# Side-chain recognition between a nanobody and a DUF4402 protein

The target was a DUF4402 domain-containing protein, possibly a single domain of it: MSNTYNIGTSNGQVSLSVDITTVGLAASRASVLIVSDNSPGVPVAHSVDATGDIANQAIGKGTFLKGKRLTVFTLVNLTGTDPESRATEAAAIRGSYTLSGGNDGTKTFNSPLKSYQDPSCYVIFIIDLV

The starting binder was a nanobody of 122 residues: QVQLQESGGGLVQPGGSLTLSCAASGYTGGIYLMGWFRQAPGKENEGVAAINPGNGFTTYADSVKGRFTISRDNAKDTVYLRMNSLKPEDTAIYYCASFIIDVRRMGVNSYWGQGTQVTVSS

Co-folded model of the target and the binder:
């Protein structure tokens, strides 16, 4: 059972911030999808530089978002010169995900899933919008 | 669509052992992760163990290290959680989850089973 962010009945604008902490080169994409199918989802935000950060981007209004799933995928290209240094680098990656504008107000989540795939690390955040 | 079915839950005494199974179907290729999560009454969902089937890398919550082992049957899409030295605080609904990754589209989704109850009490 994934975590949830309460949109409520409001049709206000919801925004997303993503703060990736890494010494690697990162790129992030946020998408909104229907939970029950295999569709790739609709892109709603992405990073614009190698930090992987998303700076308070509008991702949609409540009526578009309610009942859907927000996914944030970050690809980190690790910079260490050998597998041991890259594994240490991957272990230090952190992610912080802030949603605002829904019924839950401003709420921050700090527990992405990391998947080390040398020489990269995937950083994954998933939340159901209810 | 990916489907996950947990089994192997039940009632067990403290110090006992139990093995959970998660049968997966409906994968269409790509990179994926599998893991076990648990939710005790009134608490948020907690990651317990995960396995990367591509490289075999495993991770565990500190609360279960040394007691629980996650493994995968290479010939089947089945993941196991062997739980030894069970404690009352391990009582929870255990969920199998799979995370499907599309690196080219930078997309990911998660799929969850319906859960299996594990109860540790004397």
């Amino acid at each position: 059972m994934s975590n949830t962010y309460n949109i409520g009945t409001s049709n206000g604008q919801v925004s997303l911030s993503v703060d990736i902490t890494t010494v690697g080169l990162a790129a992030s994409r946020a998408s909104v999808l229907i939970v029950s199918d295999n569709s790739p989802g609709v892109p709603v935000a992405h990073s614009v530089d190698a930090t992987g950060d998303i700076a308070n981007q509008a991702i949609g209004k409540g009526t578009f978002l309610k009942g859907k799933r927000l996914t944030v995928f970050t690809l980190v290209n690790l910079t260490g010169t050998d597998p041991e240094s890259r594994a240490t680098e991957a272990a230090a990656i952190r992610g912080s995900y802030t949603l605002s504008g829904g019924n839950d107000g401003t709420k921050t989540f700090n527990s992405p899933l990391k998947s080390y795939q040398d020489p990269s690390c995937y950083v994954i955040f998933i939340i159901d919008l209810v | 669509q990916v489907q996950l079915q947990e089994s192997g839950g039940g009632l067990v005494q403290p110090g006992g052992s139990l093995t959970l199974s998660c049968a997966a179907s409906g994968y269409t290729g790509g990179i994926y992760l599998m893991g076990w999560f648990r939710q005790a009454p009134g608490k948020e969902n907690e990651g317990v163990a995960a396995i990367n089937p591509g490289n075999g890398f495993t991770t565990y919550a500190d609360s279960v290290k040394g007691r629980f082992t996650i493994s995968r049957d290479n010939a089947k899409d089945t993941v196991y959680l062997r739980m030894n030295s069970l404690k009352p605080e391990d009582t929870a609904i255990y969920y199998c989850a799979s995370f499907i990754i599309d690196v080219r589209r930078m997309g990911v989704n998660s799929y969850w089973g319906q859960g299996t109850q594990v109860t540790v009490s004397s």

The site lay mainly on the target's strands, where hydrophobic F73, L113, Y122, I124 and I126 were bordered by polar R29, R69, S115 and Q117. The N terminus and the N38–P40 loop also took part. CDR3 supplied most of the nanobody's contacts, joined by CDR1, CDR2 and the framework. Numbering is sequential along each chain and follows no antibody scheme.

All structures and outcomes here were computed, and none was tested by experiment. Each candidate was compared with the parent sequence, the best design up to that point.

## Candidate 1: F99→N

With F99→N in CDR3, the modelled interface deteriorated sharply. The phenylalanine had rested against target L113 and I126, whereas the variant could not be placed reliably. A small polar amide is probably a poor cover for these aliphatic side chains. The starting sequence remained the parent.

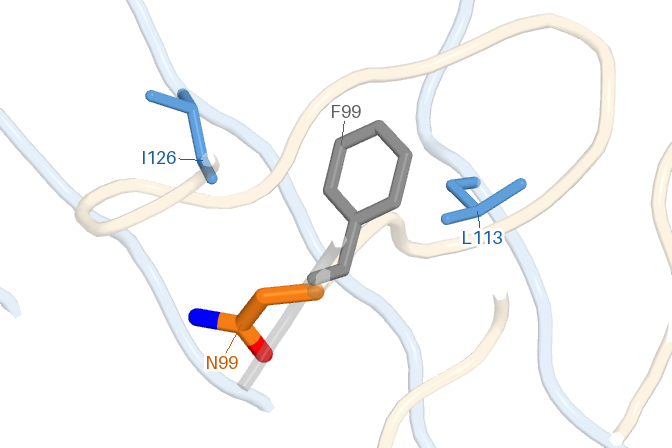
F99→N near target L113 and I126, with the variant laid onto the parent's pose, the old side chain gray, the new one orange and target residues blue. In every panel, a dashed line is a polar contact in that particular model; a bond that most other predictions lack is treated as absent in the text.

## Candidate 2: V108→P

The CDR3 substitution V108→P gave a poorer predicted binder and was dropped. Valine had sat against target T71, F73, I124 and I126, but proline met G41 in a different pose. Proline restricts the backbone and lacks an amide hydrogen, so it may have disturbed the loop shape that presented valine to the sheet.

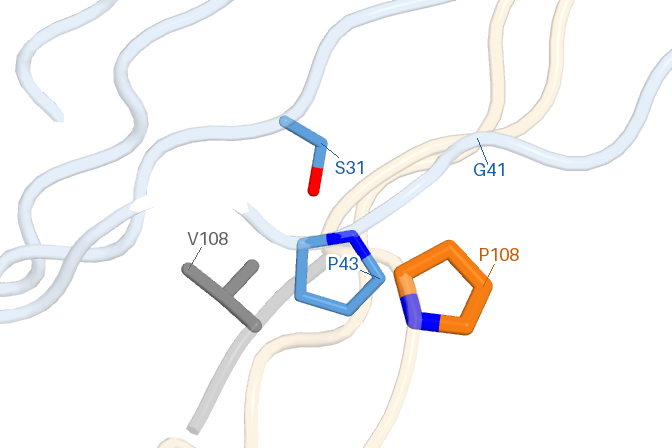
V108→P with target S31, G41 and P43, the old binder laid onto the new pose.

## Candidate 3: N52→L

N52→L in CDR2 left the ranking about level. Asparagine had hydrogen-bonded to target Q117, and the similarly sized leucine lay against that same residue. Nonpolar contact apparently made up for the lost bond. The parent kept N52.

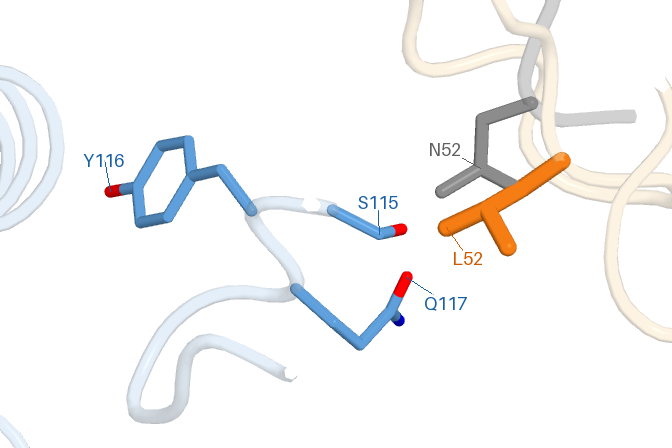
N52→L beside target S115, Y116 and Q117.

## Candidate 4: N52→I, I101→T and R105→K

Together, N52→I in CDR2 and I101→T and R105→K in CDR3 were strongly disfavored by the calculation. No dependable pose emerged. In the parent, N52 had bonded to target Q117, I101 had covered F73, Y122 and I124, and R105 had touched P40 while its backbone bonded to R29. A hydroxyl on the hydrophobic patch was one plausible cost, but the substitutions were not separated, and none was kept.

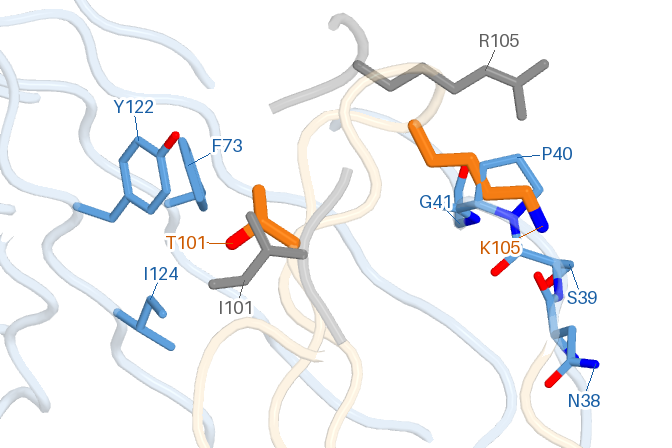
I101→T and R105→K near target P40, F73, Y122 and I124, with the variant laid onto the parent's pose.

## Candidate 5: N109→Q

N109→Q in CDR3 came out ahead in the prediction. Asparagine had touched target L33 and hydrogen-bonded to R69. Glutamine, one methylene longer, bonded instead to the backbone of target D37 and S39, suggesting that its reach suited this loop.

Elsewhere, binder F57 gained contact with target D118 and binder T59 with K114, while binder R105 left P40 and binder V108 left T71. The benefit may therefore have extended beyond the new bonds. This candidate became the parent sequence.

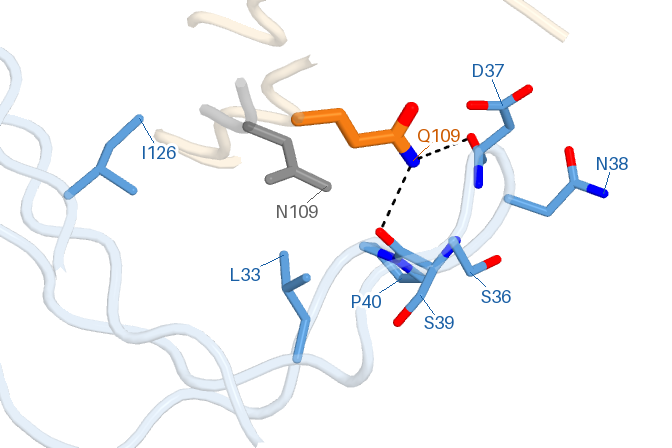
N109→Q beside target L33 and the S36–P40 segment.

## Candidate 6: I31→P, F57→W and S110→P

The modelled interface improved with I31→P in CDR1, F57→W in CDR2 and S110→P in CDR3. I31 had made no consistent contact, and proline only grazed target Y122. F57 had lain against target Y116 and D118, whereas the broader tryptophan spread along K114, S115 and Y116. S110 gave up its hydrogen bonds to target R69, and proline nestled against R69 and I126.

Binder N52 and N55 gained bonds to the backbone of target Y116. Framework E44 traded contacts with target F109, N110 and S111 for a salt bridge to K107. A larger aromatic surface and stiffer loops could both have helped, though no substitution could be credited alone. All three were carried forward.

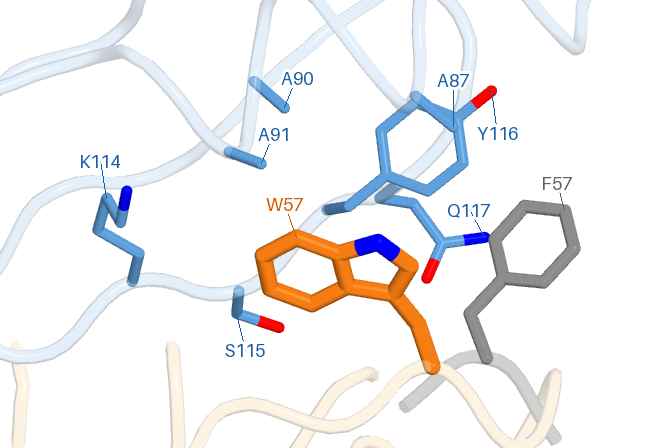
F57→W with target A87, A90, A91 and K114–Q117.

## Candidate 7: L33→A, N55→Q and F99→S

The combination of L33→A in CDR1, N55→Q in CDR2 and F99→S in CDR3 ranked far worse, and its placement was uncertain. Binder L33 had touched target L113 and S115, N55 had bonded to the Y116 backbone, and F99 had covered L113 and I126. Shrinking both L33 and F99 probably uncovered target L113, although a cost from N55→Q could not be excluded. The parent was retained.

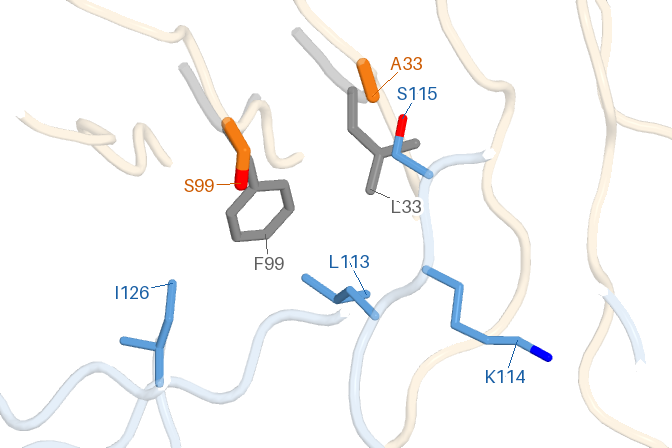
F99→S and L33→A near target L113, K114, S115 and I126, with the variant laid onto the parent's pose.

## Candidate 8: I101→L, Q109→W and P110→Y

Making I101→L, Q109→W and P110→Y together in CDR3 produced a much poorer predicted binder, with no trustworthy pose. I101 had covered target F73, Y122 and I124, Q109 had by now only brushed L33, V35, D37 and N38, and P110 had fitted against R69 and I126. Adjacent bulky rings may have crowded this edge of the site, but individual effects were unresolved. The set was discarded.

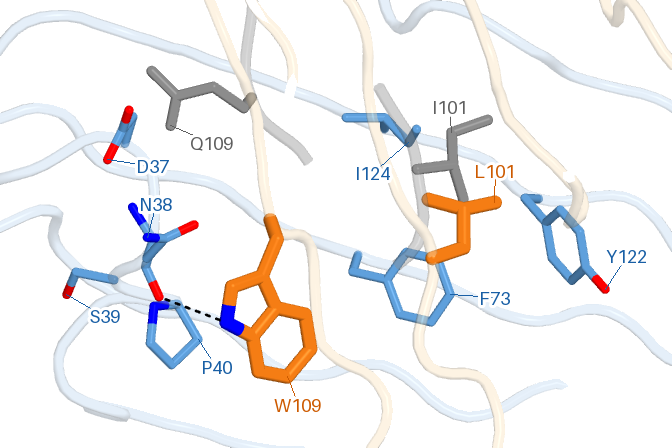
I101→L and Q109→W with target D37–P40, F73, Y122 and I124.

## Candidate 9: Y32→R

The calculation favored Y32→R in CDR1. Tyrosine had made no lasting contact with the target, and arginine only just reached target S115. So slight a contact did not explain the gain, which may have been indirect. R32 joined the parent sequence.

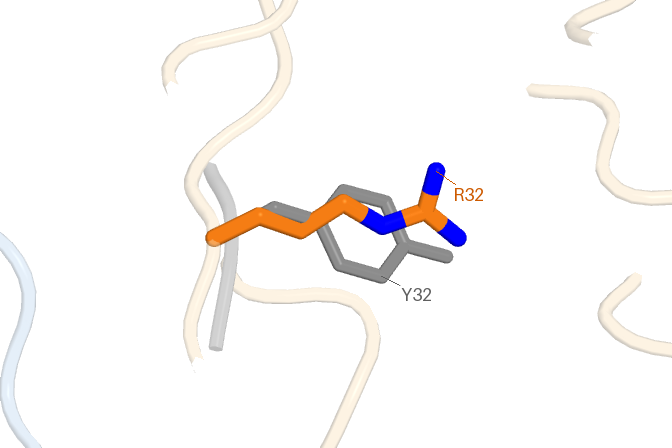
Y32→R, with no target residue close enough to be drawn.

## Candidate 10: Y111→F

Y111→F in CDR3 made no appreciable difference to the prediction. Tyrosine had only skimmed target N38, and phenylalanine made no regular contact. The hydroxyl thus seemed to contribute little in this parent, which stayed unchanged.

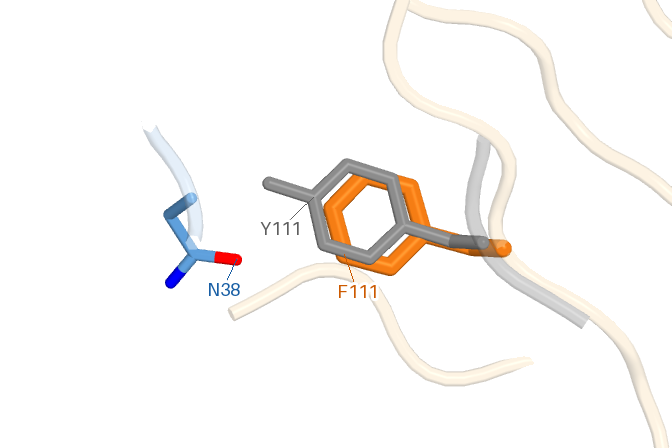
Y111→F near target N38.

## Candidate 11: L33→N

L33→N in CDR1 came out behind in the prediction. Leucine had lain along target L113, K114 and S115, whereas asparagine hydrogen-bonded to Q117 in a shifted pose. Binder E44 lost its salt bridge to target K107 and moved to F109 and N110. Binder N55 lost its bond to Y116, and binder W57 its contact with K114. The new bond apparently could not repay these losses, so leucine was kept.

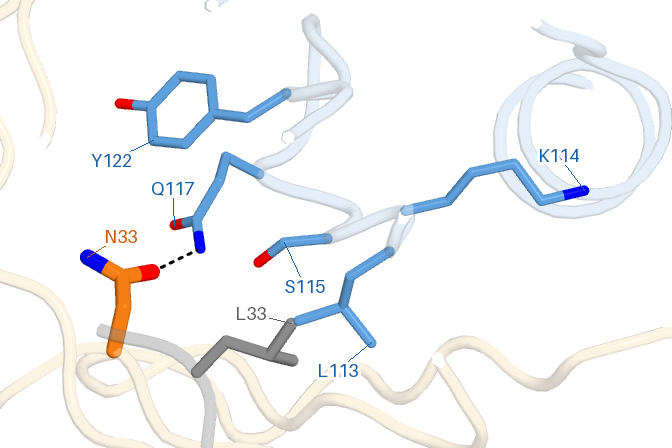
L33→N with target L113, K114, S115, Q117 and Y122.

## Candidate 12: L33→T

Placing threonine at the same position, L33→T, also ranked worse than the parent. The shorter side chain gave up target L113 and K114 and scarcely reached S115. Binder E44, N55 and W57 lost the same contacts as with asparagine. This shared pattern suggested that leucine's nonpolar bulk helped seat the surrounding interface, and it was again retained.

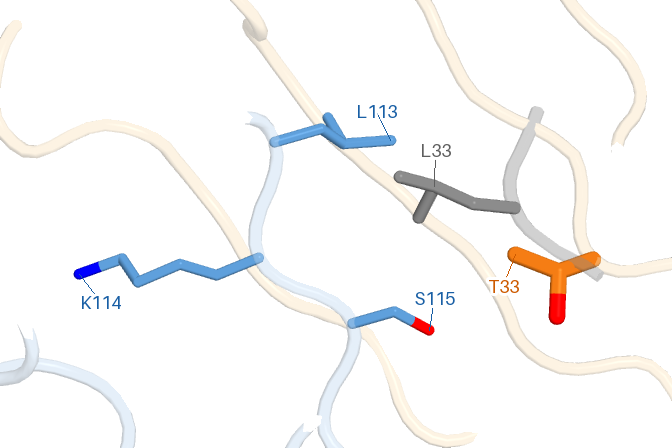
L33→T beside target L113, K114 and S115.

## Candidate 13: I101→V, R105→L and Q109→E

The modelled interface deteriorated greatly under the CDR3 substitutions I101→V, R105→L and Q109→E. Valine kept target F73 and Y122 but lost I124. L105 retained neither arginine's backbone bond to target R29 nor its contact with P40, and E109 lacked glutamine's contact with N38. Removing a positive charge and adding a negative one near target D37 may have been unfavorable, but no single cause was isolated. None was carried forward.

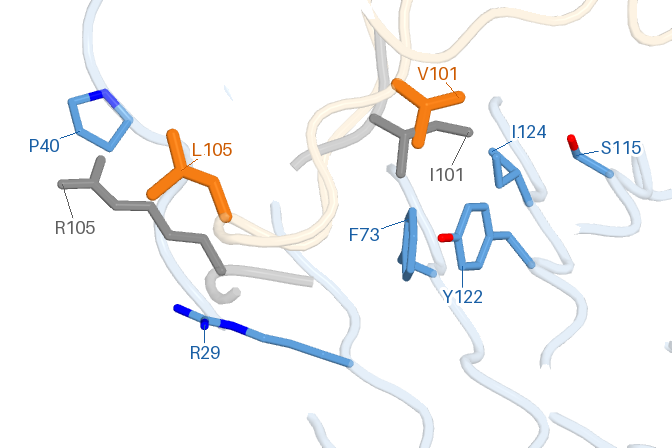
I101→V and R105→L with target R29, P40, F73, Y122 and I124.

## Candidate 14: I101→M

I101→M in CDR3 ranked about the same as the parent. Methionine preserved isoleucine's contacts with target F73 and Y122 but not with I124. A flexible hydrophobic chain thus appeared adequate, and losing I124 was unlikely by itself to explain the previous result. The parent kept I101.

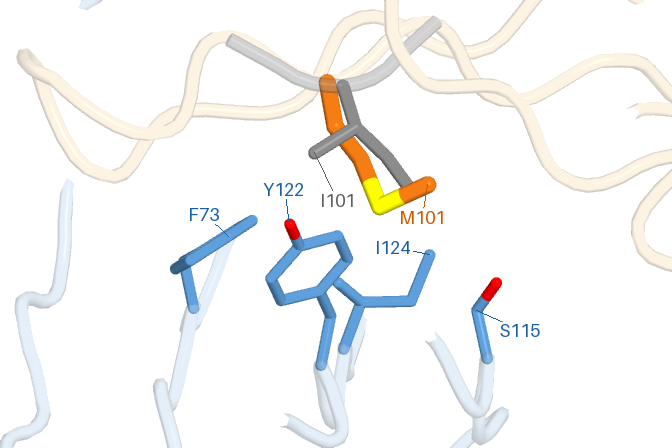
I101→M with target F73, S115, Y122 and I124.

## Candidate 15: V103→Y

The CDR3 substitution V103→Y was disfavored by the calculation. Both valine and tyrosine rested against target Y122, so the contacts did not account for the decline. The ring may have added bulk without reaching any new partner. Valine stayed.

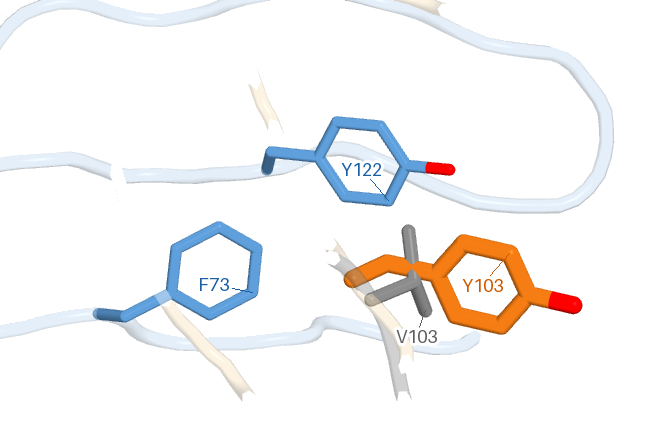
V103→Y near target F73 and Y122.

## The resulting design

Candidate 9 was the best overall, carrying I31→P, Y32→R, F57→W, N109→Q and S110→P. It was a far better predicted binder than the starting nanobody, and its interface was modelled with confidence.

Its sequence was: QVQLQESGGGLVQPGGSLTLSCAASGYTGGPRLMGWFRQAPGKENEGVAAINPGNGWTTYADSVKGRFTISRDNAKDTVYLRMNSLKPEDTAIYYCASFIIDVRRMGVQPYWGQGTQVTVSS

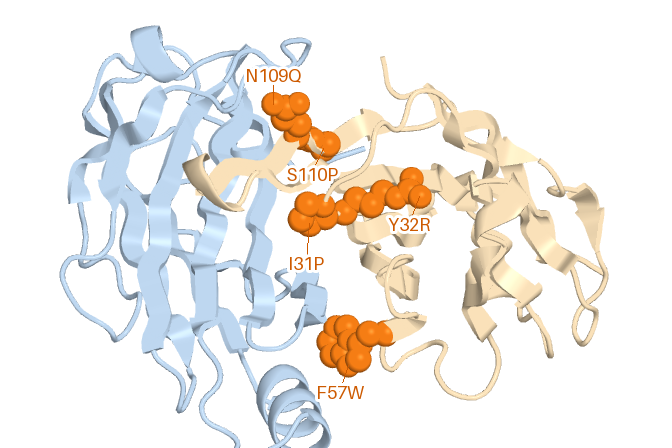
The whole final complex, with the target pale blue, the binder pale orange and side chains that differ from the start as orange spheres.

## What the target asks of a binder

The predictions favored hydrophobic cover for the target's strands. Binder L33 and F99 covered target L113, while binder I101, M106 and V108 spread over the surface formed by F73, Y122, I124 and I126. The preferred side chains were leucine at 33, phenylalanine at 99, isoleucine or methionine at 101, and compact valine at 103 and 108. M106 was never varied.

At the rim, the calculation favored glutamine at binder position 109 and, for unclear reasons, arginine at 32. W57 and P110 were supported only as a set with P31. Binder N55, R105 and E44 made polar contacts with target Y116, R29 and K107, respectively, but were not tested singly. Position 52 tolerated leucine, and position 111 phenylalanine.

The predictions argued against small polar side chains at binder positions 33 and 99, proline at 108 and tyrosine at 103. Above all, they disfavored trading nonpolar cover of target L113 for polar groups, even when a new hydrogen bond formed.